Side-chain swaps in an antibody Fv against a Cyanophyceae restriction endonuclease subunit S

Target sequence: MALPSNFDDLLNQIGIELNELNSILSQSIKIVRERINLFPENIILMQIYSTLNNYALFAQNTQRRTQEAIEYLANSENISEENIREFGEDLSEQLGRIIEAKIVVNTIRNRLEK

Starting Fv: VH: QVQLVQSGAEVKKPGASVKVSCKASGYTFTDYLMHWVRQAPGQGLEWMGRIYPGTGYTKYAPRLQDRVTMTRDTSTSTVYMELSSLRSEDTAVYYCARSKLDDPSLDYWGQGTTVTVSS VL: DVVMTQSPLSLPVTLGQPASISCKSSQSVLLLLFANLLNWFQQRPGQSPRRLIYEASDLASGVPDRFSGSGSGTDFTLKISRVEAEDVGVYYCMQSLQLPFTFGQGTRLEIK

Predicted structure:
């Protein structure tokens, strides 16, 4: 099955945005974990840590689901025009969720660095 | 120097569409969000939606979602807002406004574009 | 939608005197117990809005330090320590925690 060219762009954008999100998450989680070690009873730090780990799980699940969808399309013999359209809509929705997550995590990271 | 320069005033009839442009300069266009906010005569401010020019991803206010479309052209550093099925209550000044990805505050605003909808 | 309620809606002030504007949100605008996503804008007659304050209390670049913001959660205040003639206009608060972003009704500041 040959993917349309705008699928390649969309998958590339998802990859870029996930890499950026994972980088910000890794940096932010490291900072919070080090601060929790110094102040282990700080409830605010624990809440931030929990939130960042939830976003990390979201990023991991999104990457896995995207890879599974790619493999499904690569292994399918006849994919209808409707299925291709539905897949593109799902990728666009996933990209939107990644961008919204990135905005929130960037806001948290910015506040942590202050 | 950050600048947001908008297209000129428009006069439209009910049922028509309007497309307003906002040309950005003085910063990396694809690194910031662009929002649209409108203000009816003598009224307050209403957030309409935002676009992330890096990807073209948009999020619209639910009240306008069926009628608003936001797009961008990265080669000209320009965002567009199109509002369809115009009504007299859409008469307003339309502003573009920028925000940072890590700070959801509208830090720079365009000069505004007056859109008048009259029969 | 988060409802933002400003008071007063009209604020006549004597030149050189302090001014205070209240903004209350229908639900908390505090991100994760540490960042209040509450913004203040000034709109002078015939002009676009201008950002004064972000994150409840951070002064935007180029804004005189006679402007200050305070508050947390649902209750916020903008203060002008000494009102000047150039401060005439309408002031808006805006929450930026949840989409859609929402503004208060505006407070018209006038020199009496």

The site on subunit S is largely helical. In the starting design, the heavy chain covers target residues G96, I99 and I103 and their polar neighbours, and also reaches E17. The light chain meets target residues I48, T51, T107 and I108, and pairs acidic side chains with R111 and K114.

Antibody residues carry H: or L: for the heavy or light chain, and target residues have no prefix. Numbering is sequential along each chain. All structures and effects come from computational modelling of the interface, not from experiment. Each variant is built on and compared with the reference, the best design so far, which is initially the starting Fv.

1. What does H:L101Y do in CDR-H3? It is predicted to be strongly deleterious, so leucine stays. The leucine rests against I103, whereas the tyrosine variant cannot be placed on the target with confidence. A rigid aromatic ring may be too bulky here, though there are no reliable new contacts to confirm this.

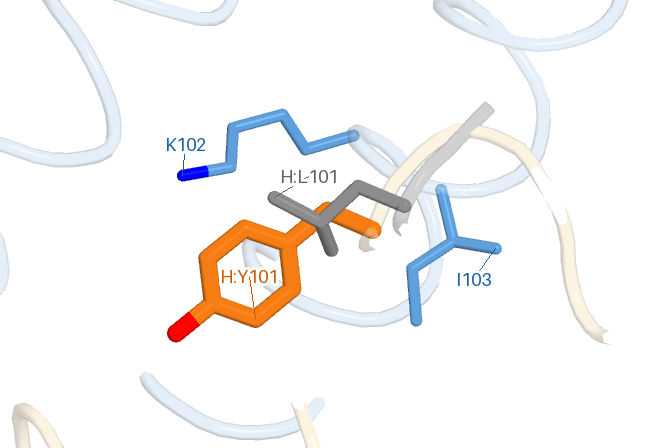
H:L101Y beside K102 and I103, with the old side chain in gray, the new one in orange and target residues in blue. The close-ups each come from a single predicted structure, whose polar contacts are dashed; the discussion ignores those that don't recur across predictions.

2. How does the neighbouring swap H:D102S fare? The modelled interface improves, and this variant becomes the reference. Serine lies against N106 and N110 just as aspartate does, and H:L101 gains contact with N106. The aspartate has no salt bridge to offset the cost of partly burying its charge, so a small, neutral, polar group probably suits these asparagines better.

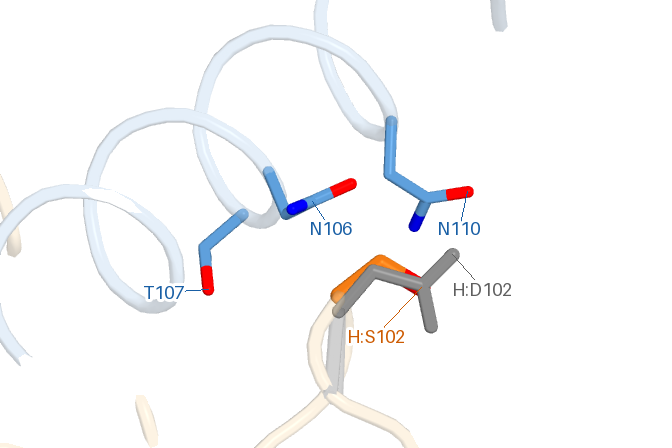
H:D102S with target residues N106, T107 and N110.

3. What follows from H:G54R in CDR-H2? By the model, the variant is much more likely to bind, and it takes over as the reference. Glycine makes no consistent contact, while arginine forms salt bridges with E17 and E20, about a helical turn apart. H:T55 also picks up Q13. These gains appear to outweigh the nearby positive charge of K102 and the loss of packing between H:Y52 and K102 and between H:L101 and N106.

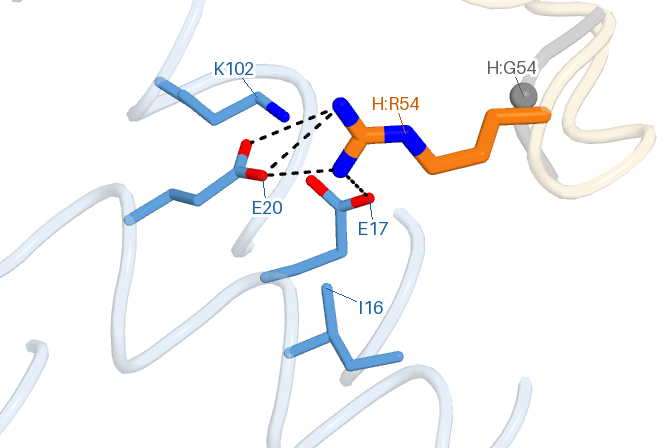
H:G54R with target residues I16, E17, E20 and K102.

4. What is the effect of H:Y52D in the same loop? The modelled interface deteriorates sharply, and the swap is dropped. Tyrosine lies against I99 and hydrogen-bonds to K102. Aspartate does neither, and it puts a negative charge near E17. Lost contacts and charge repulsion probably both contribute.

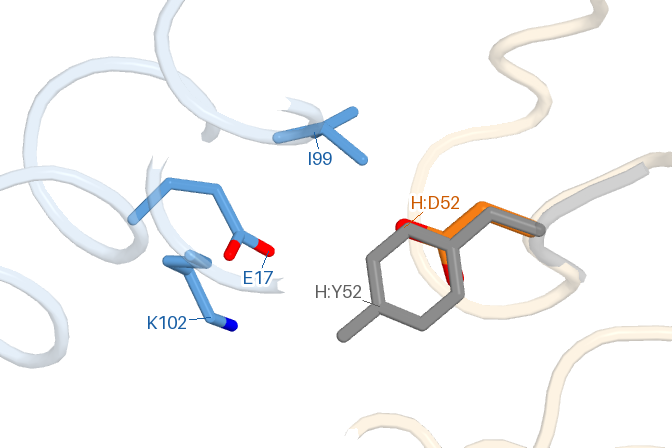
H:Y52D with target residues E17, I99 and K102.

5. How does another CDR-H2 tyrosine respond to H:Y57Q? This swap is predicted to be highly deleterious, leaving the reference unchanged. The tyrosine covers G96, I99 and E100 and hydrogen-bonds to E100. Glutamine instead bonds to the side chain and backbone of S92 and touches L95, G96 and I99, while H:K59 comes against E100. The new contacts apparently cannot replace the bond to E100 and a flat ring lying over the space that G96 leaves on the helix.

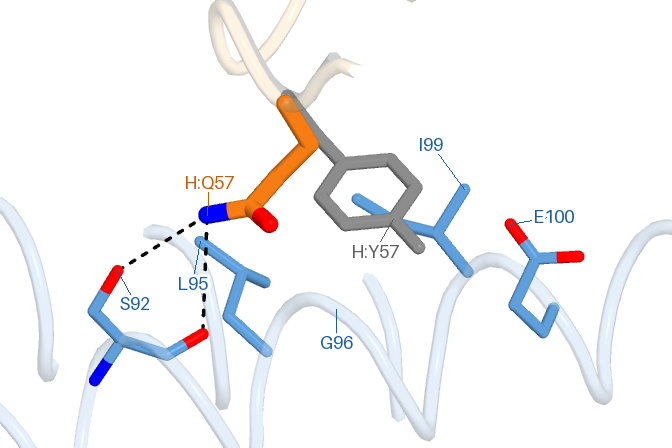
H:Y57Q with target residues S92, L95, G96, I99 and E100.

6. In CDR-L1, what comes of L:L33V? The variant is less likely to bind, by the model, and is set aside. Both side chains sit against I44, so the contacts do not explain the difference. One possibility is that valine, which branches right next to the backbone, constrains the loop unfavourably.

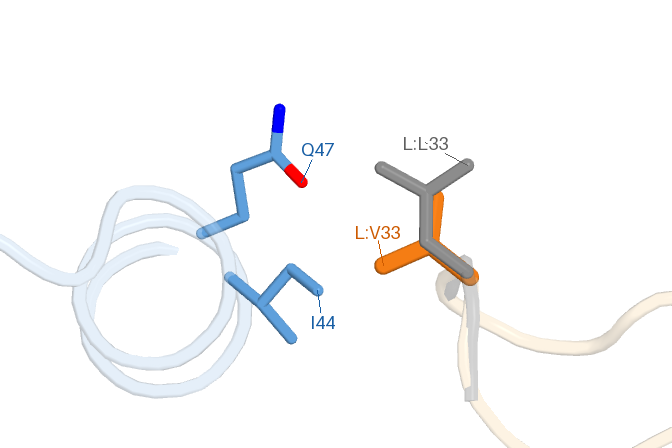
L:L33V with target residues I44 and Q47.

7. Back in CDR-H2, what does H:R54S change? The modelled interface deteriorates, so arginine is retained. Serine only grazes E17, and the salt bridges to E17 and E20 disappear. H:Y52 regains its packing against K102, but H:T55 loses Q13. Together with the glycine comparison, this suggests that the position benefits from a long, positively charged side chain.

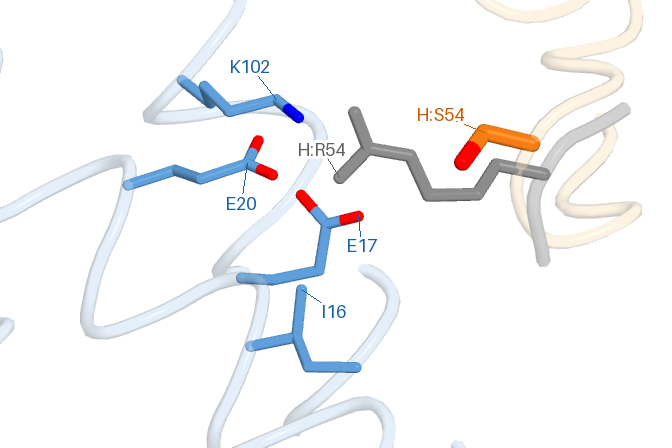
H:R54S with target residues I16, E17, E20 and K102.

8. What happens next door with H:T55Q? The swap is predicted to be deleterious and is not kept. Glutamine preserves threonine's contacts with Q13, E17, L95 and I99 and adds a hydrogen bond to E17, so the contacts alone do not account for the result. Holding a longer, more flexible side chain in place may cost more than the bond returns.

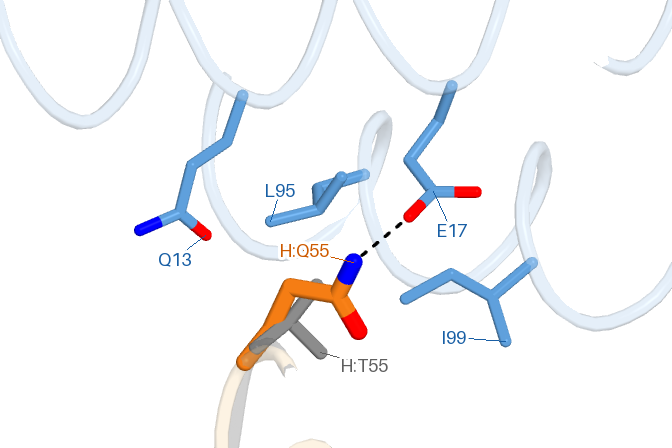
H:T55Q with target residues Q13, E17, L95 and I99.

9. How does L:L33G in CDR-L1 compare with the reference? It is predicted to be beneficial and is carried forward. Glycine gives up most of leucine's contact with I44, but the adjacent L:L32 now reaches I48. Since valine at this position fares worse than leucine, smaller size alone is an unlikely explanation. Glycine's backbone freedom may let the loop settle better against the target.

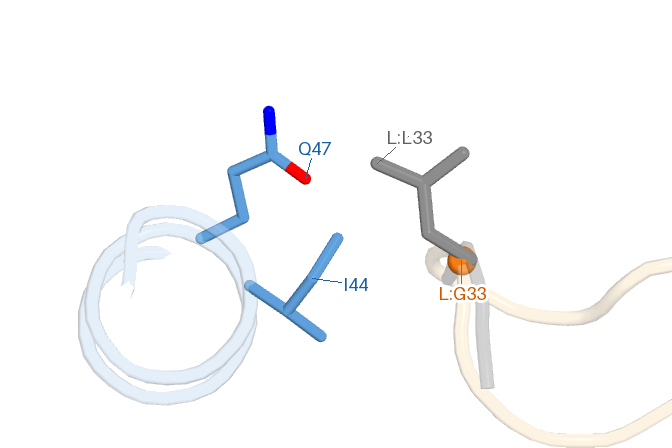
L:L33G with target residues I44 and Q47.

10. What does H:S102L do in CDR-H3? By the model, binding becomes far less likely, and serine stays. Serine fits against N106 and N110, while the leucine variant yields no dependable bound arrangement. With serine also preferred to aspartate, a reasonable inference is that this polar spot suits a small, uncharged residue and has little room for a large hydrophobic one.

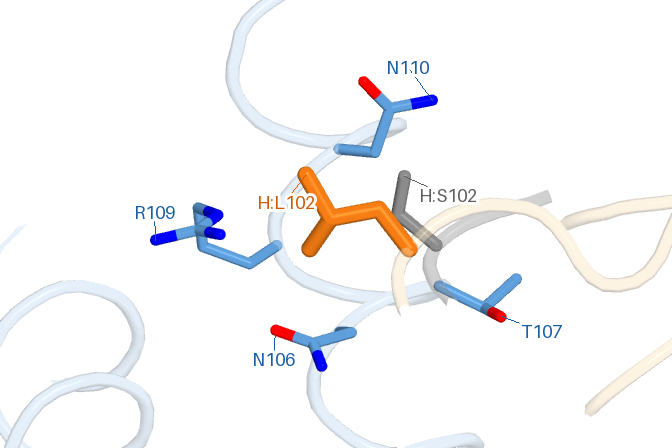
H:S102L with target residues N106, T107, R109 and N110.

11. One residue along, what is the outcome of H:D103V? The modelled interface improves, giving a new reference. Neither side chain does much directly: aspartate skims T107, and valine skims N110. The gains lie on either side, where H:P104 meets T107 and H:L101 recovers the contact with I103 seen in the starting design. Valine may therefore act by adjusting how CDR-H3 sits on the helix.

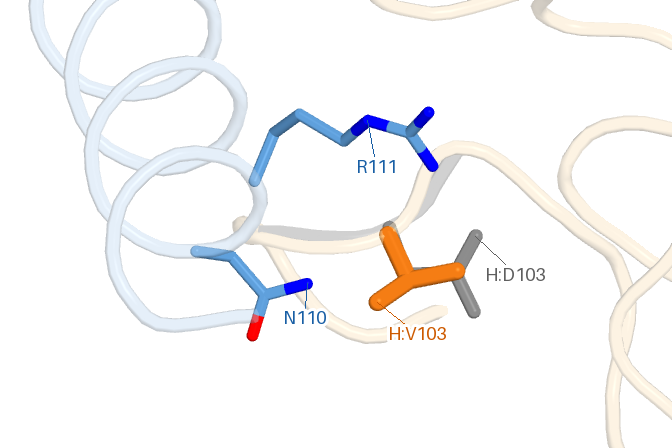
H:D103V with target residues N110 and R111.

12. How does CDR-L1 respond to L:L31Y? The swap is predicted to be severely deleterious, and the reference stands. Tyrosine keeps leucine's contact with T107 and adds I108. However, L:L32 loses I48 and T51, and H:P104 loses T107. The larger ring seems to make its extra contact by displacing neighbours on both antibody chains.

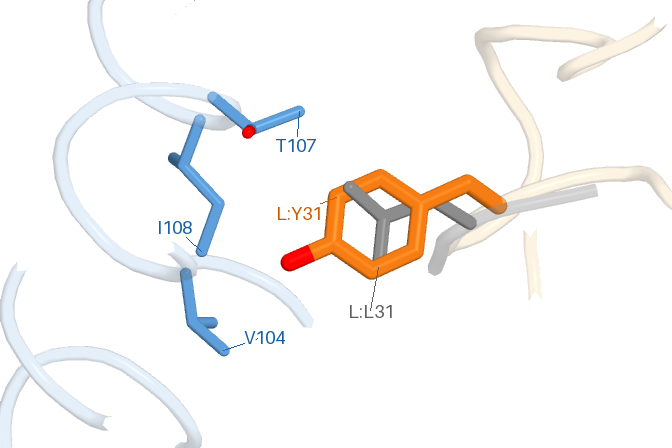
L:L31Y with target residues V104, T107 and I108.

13. What results from H:L101Q in CDR-H3? The swap is predicted to be roughly neutral, so the reference keeps leucine. Glutamine trades packing against I103 for a hydrogen bond to K102, and H:Y52 now touches and hydrogen-bonds to E17. The polar gains seem to balance the hydrophobic loss. Given the tyrosine result, size and flexibility may matter more here than polarity.

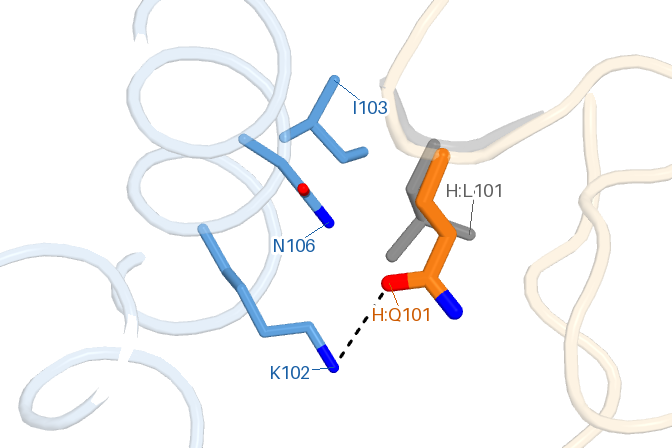
H:L101Q with target residues K102, I103 and N106.

14. What does L:F34L do in CDR-L1? By the model, the variant is about as likely to bind as the reference, and it is not adopted. Leucine loses L112 but keeps phenylalanine's contacts with I48, I108 and R111, including the backbone hydrogen bond to R111. Elsewhere, H:L101 gains a backbone hydrogen bond to T107 and L:D58 a salt bridge to R111, while L:L32 loses I48 and L:L37 loses T107. These changes appear to cancel, suggesting that this hydrophobic patch does not require an aromatic ring.

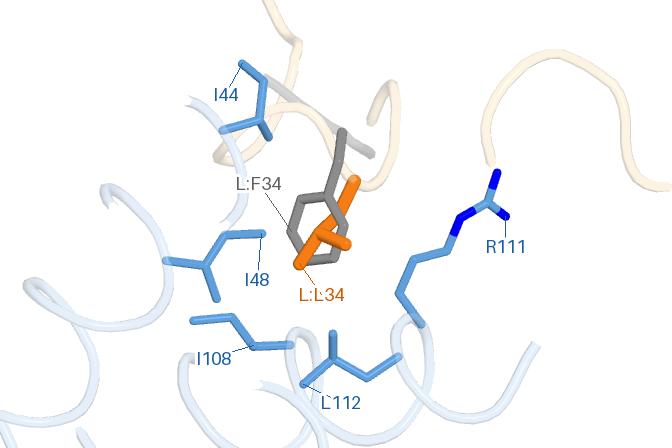
L:F34L with target residues I44, I48, I108, R111 and L112.

The best design in the series is variant 11, which carries H:G54R/H:D102S/H:D103V/L:L33G. Its interface is modelled with confidence, and it is predicted to be far more likely to bind than the starting Fv.

Final Fv: VH: QVQLVQSGAEVKKPGASVKVSCKASGYTFTDYLMHWVRQAPGQGLEWMGRIYPRTGYTKYAPRLQDRVTMTRDTSTSTVYMELSSLRSEDTAVYYCARSKLSVPSLDYWGQGTTVTVSS VL: DVVMTQSPLSLPVTLGQPASISCKSSQSVLLLGFANLLNWFQQRPGQSPRRLIYEASDLASGVPDRFSGSGSGTDFTLKISRVEAEDVGVYYCMQSLQLPFTFGQGTRLEIK

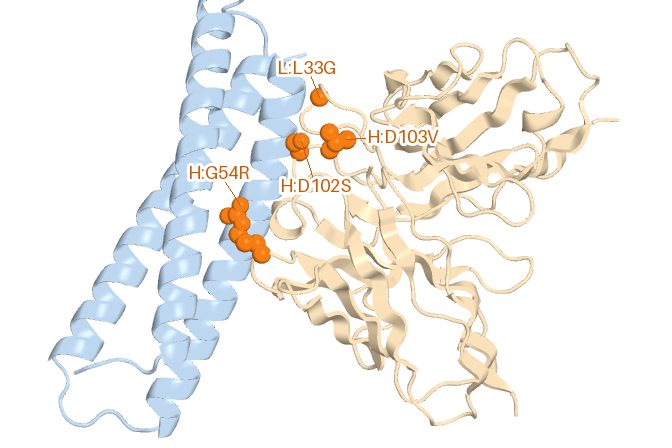
The whole final complex, with the target in pale blue, the antibody in pale orange and the side chains that differ from the start as orange spheres.

For this target, the predictions favour hydrophobic cover along the helix from G96 to I108, flanked by complementary charges. In CDR-H2, that means tyrosines at H:52 and H:57 around I99, a compact threonine at H:55, and arginine at H:54 facing E17 and E20. Salt bridges from H:R50 to E100, L:E55 to R111 and K114, and L:D58 to K114 appear in both the starting and final models, though no variant tests them.

In CDR-H3, the predictions favour a medium-sized leucine or glutamine at H:101, a small neutral serine at H:102, and valine over aspartate at H:103. In CDR-L1, they favour leucine at L:31, glycine at L:33 with L:L32 lying against I48, and phenylalanine or leucine at L:34. They disfavour added bulk at H:101, H:102 and L:31, aspartate at H:52 near E17, valine at L:33, and glutamine at H:55 or H:57, even though it offers new hydrogen bonds there.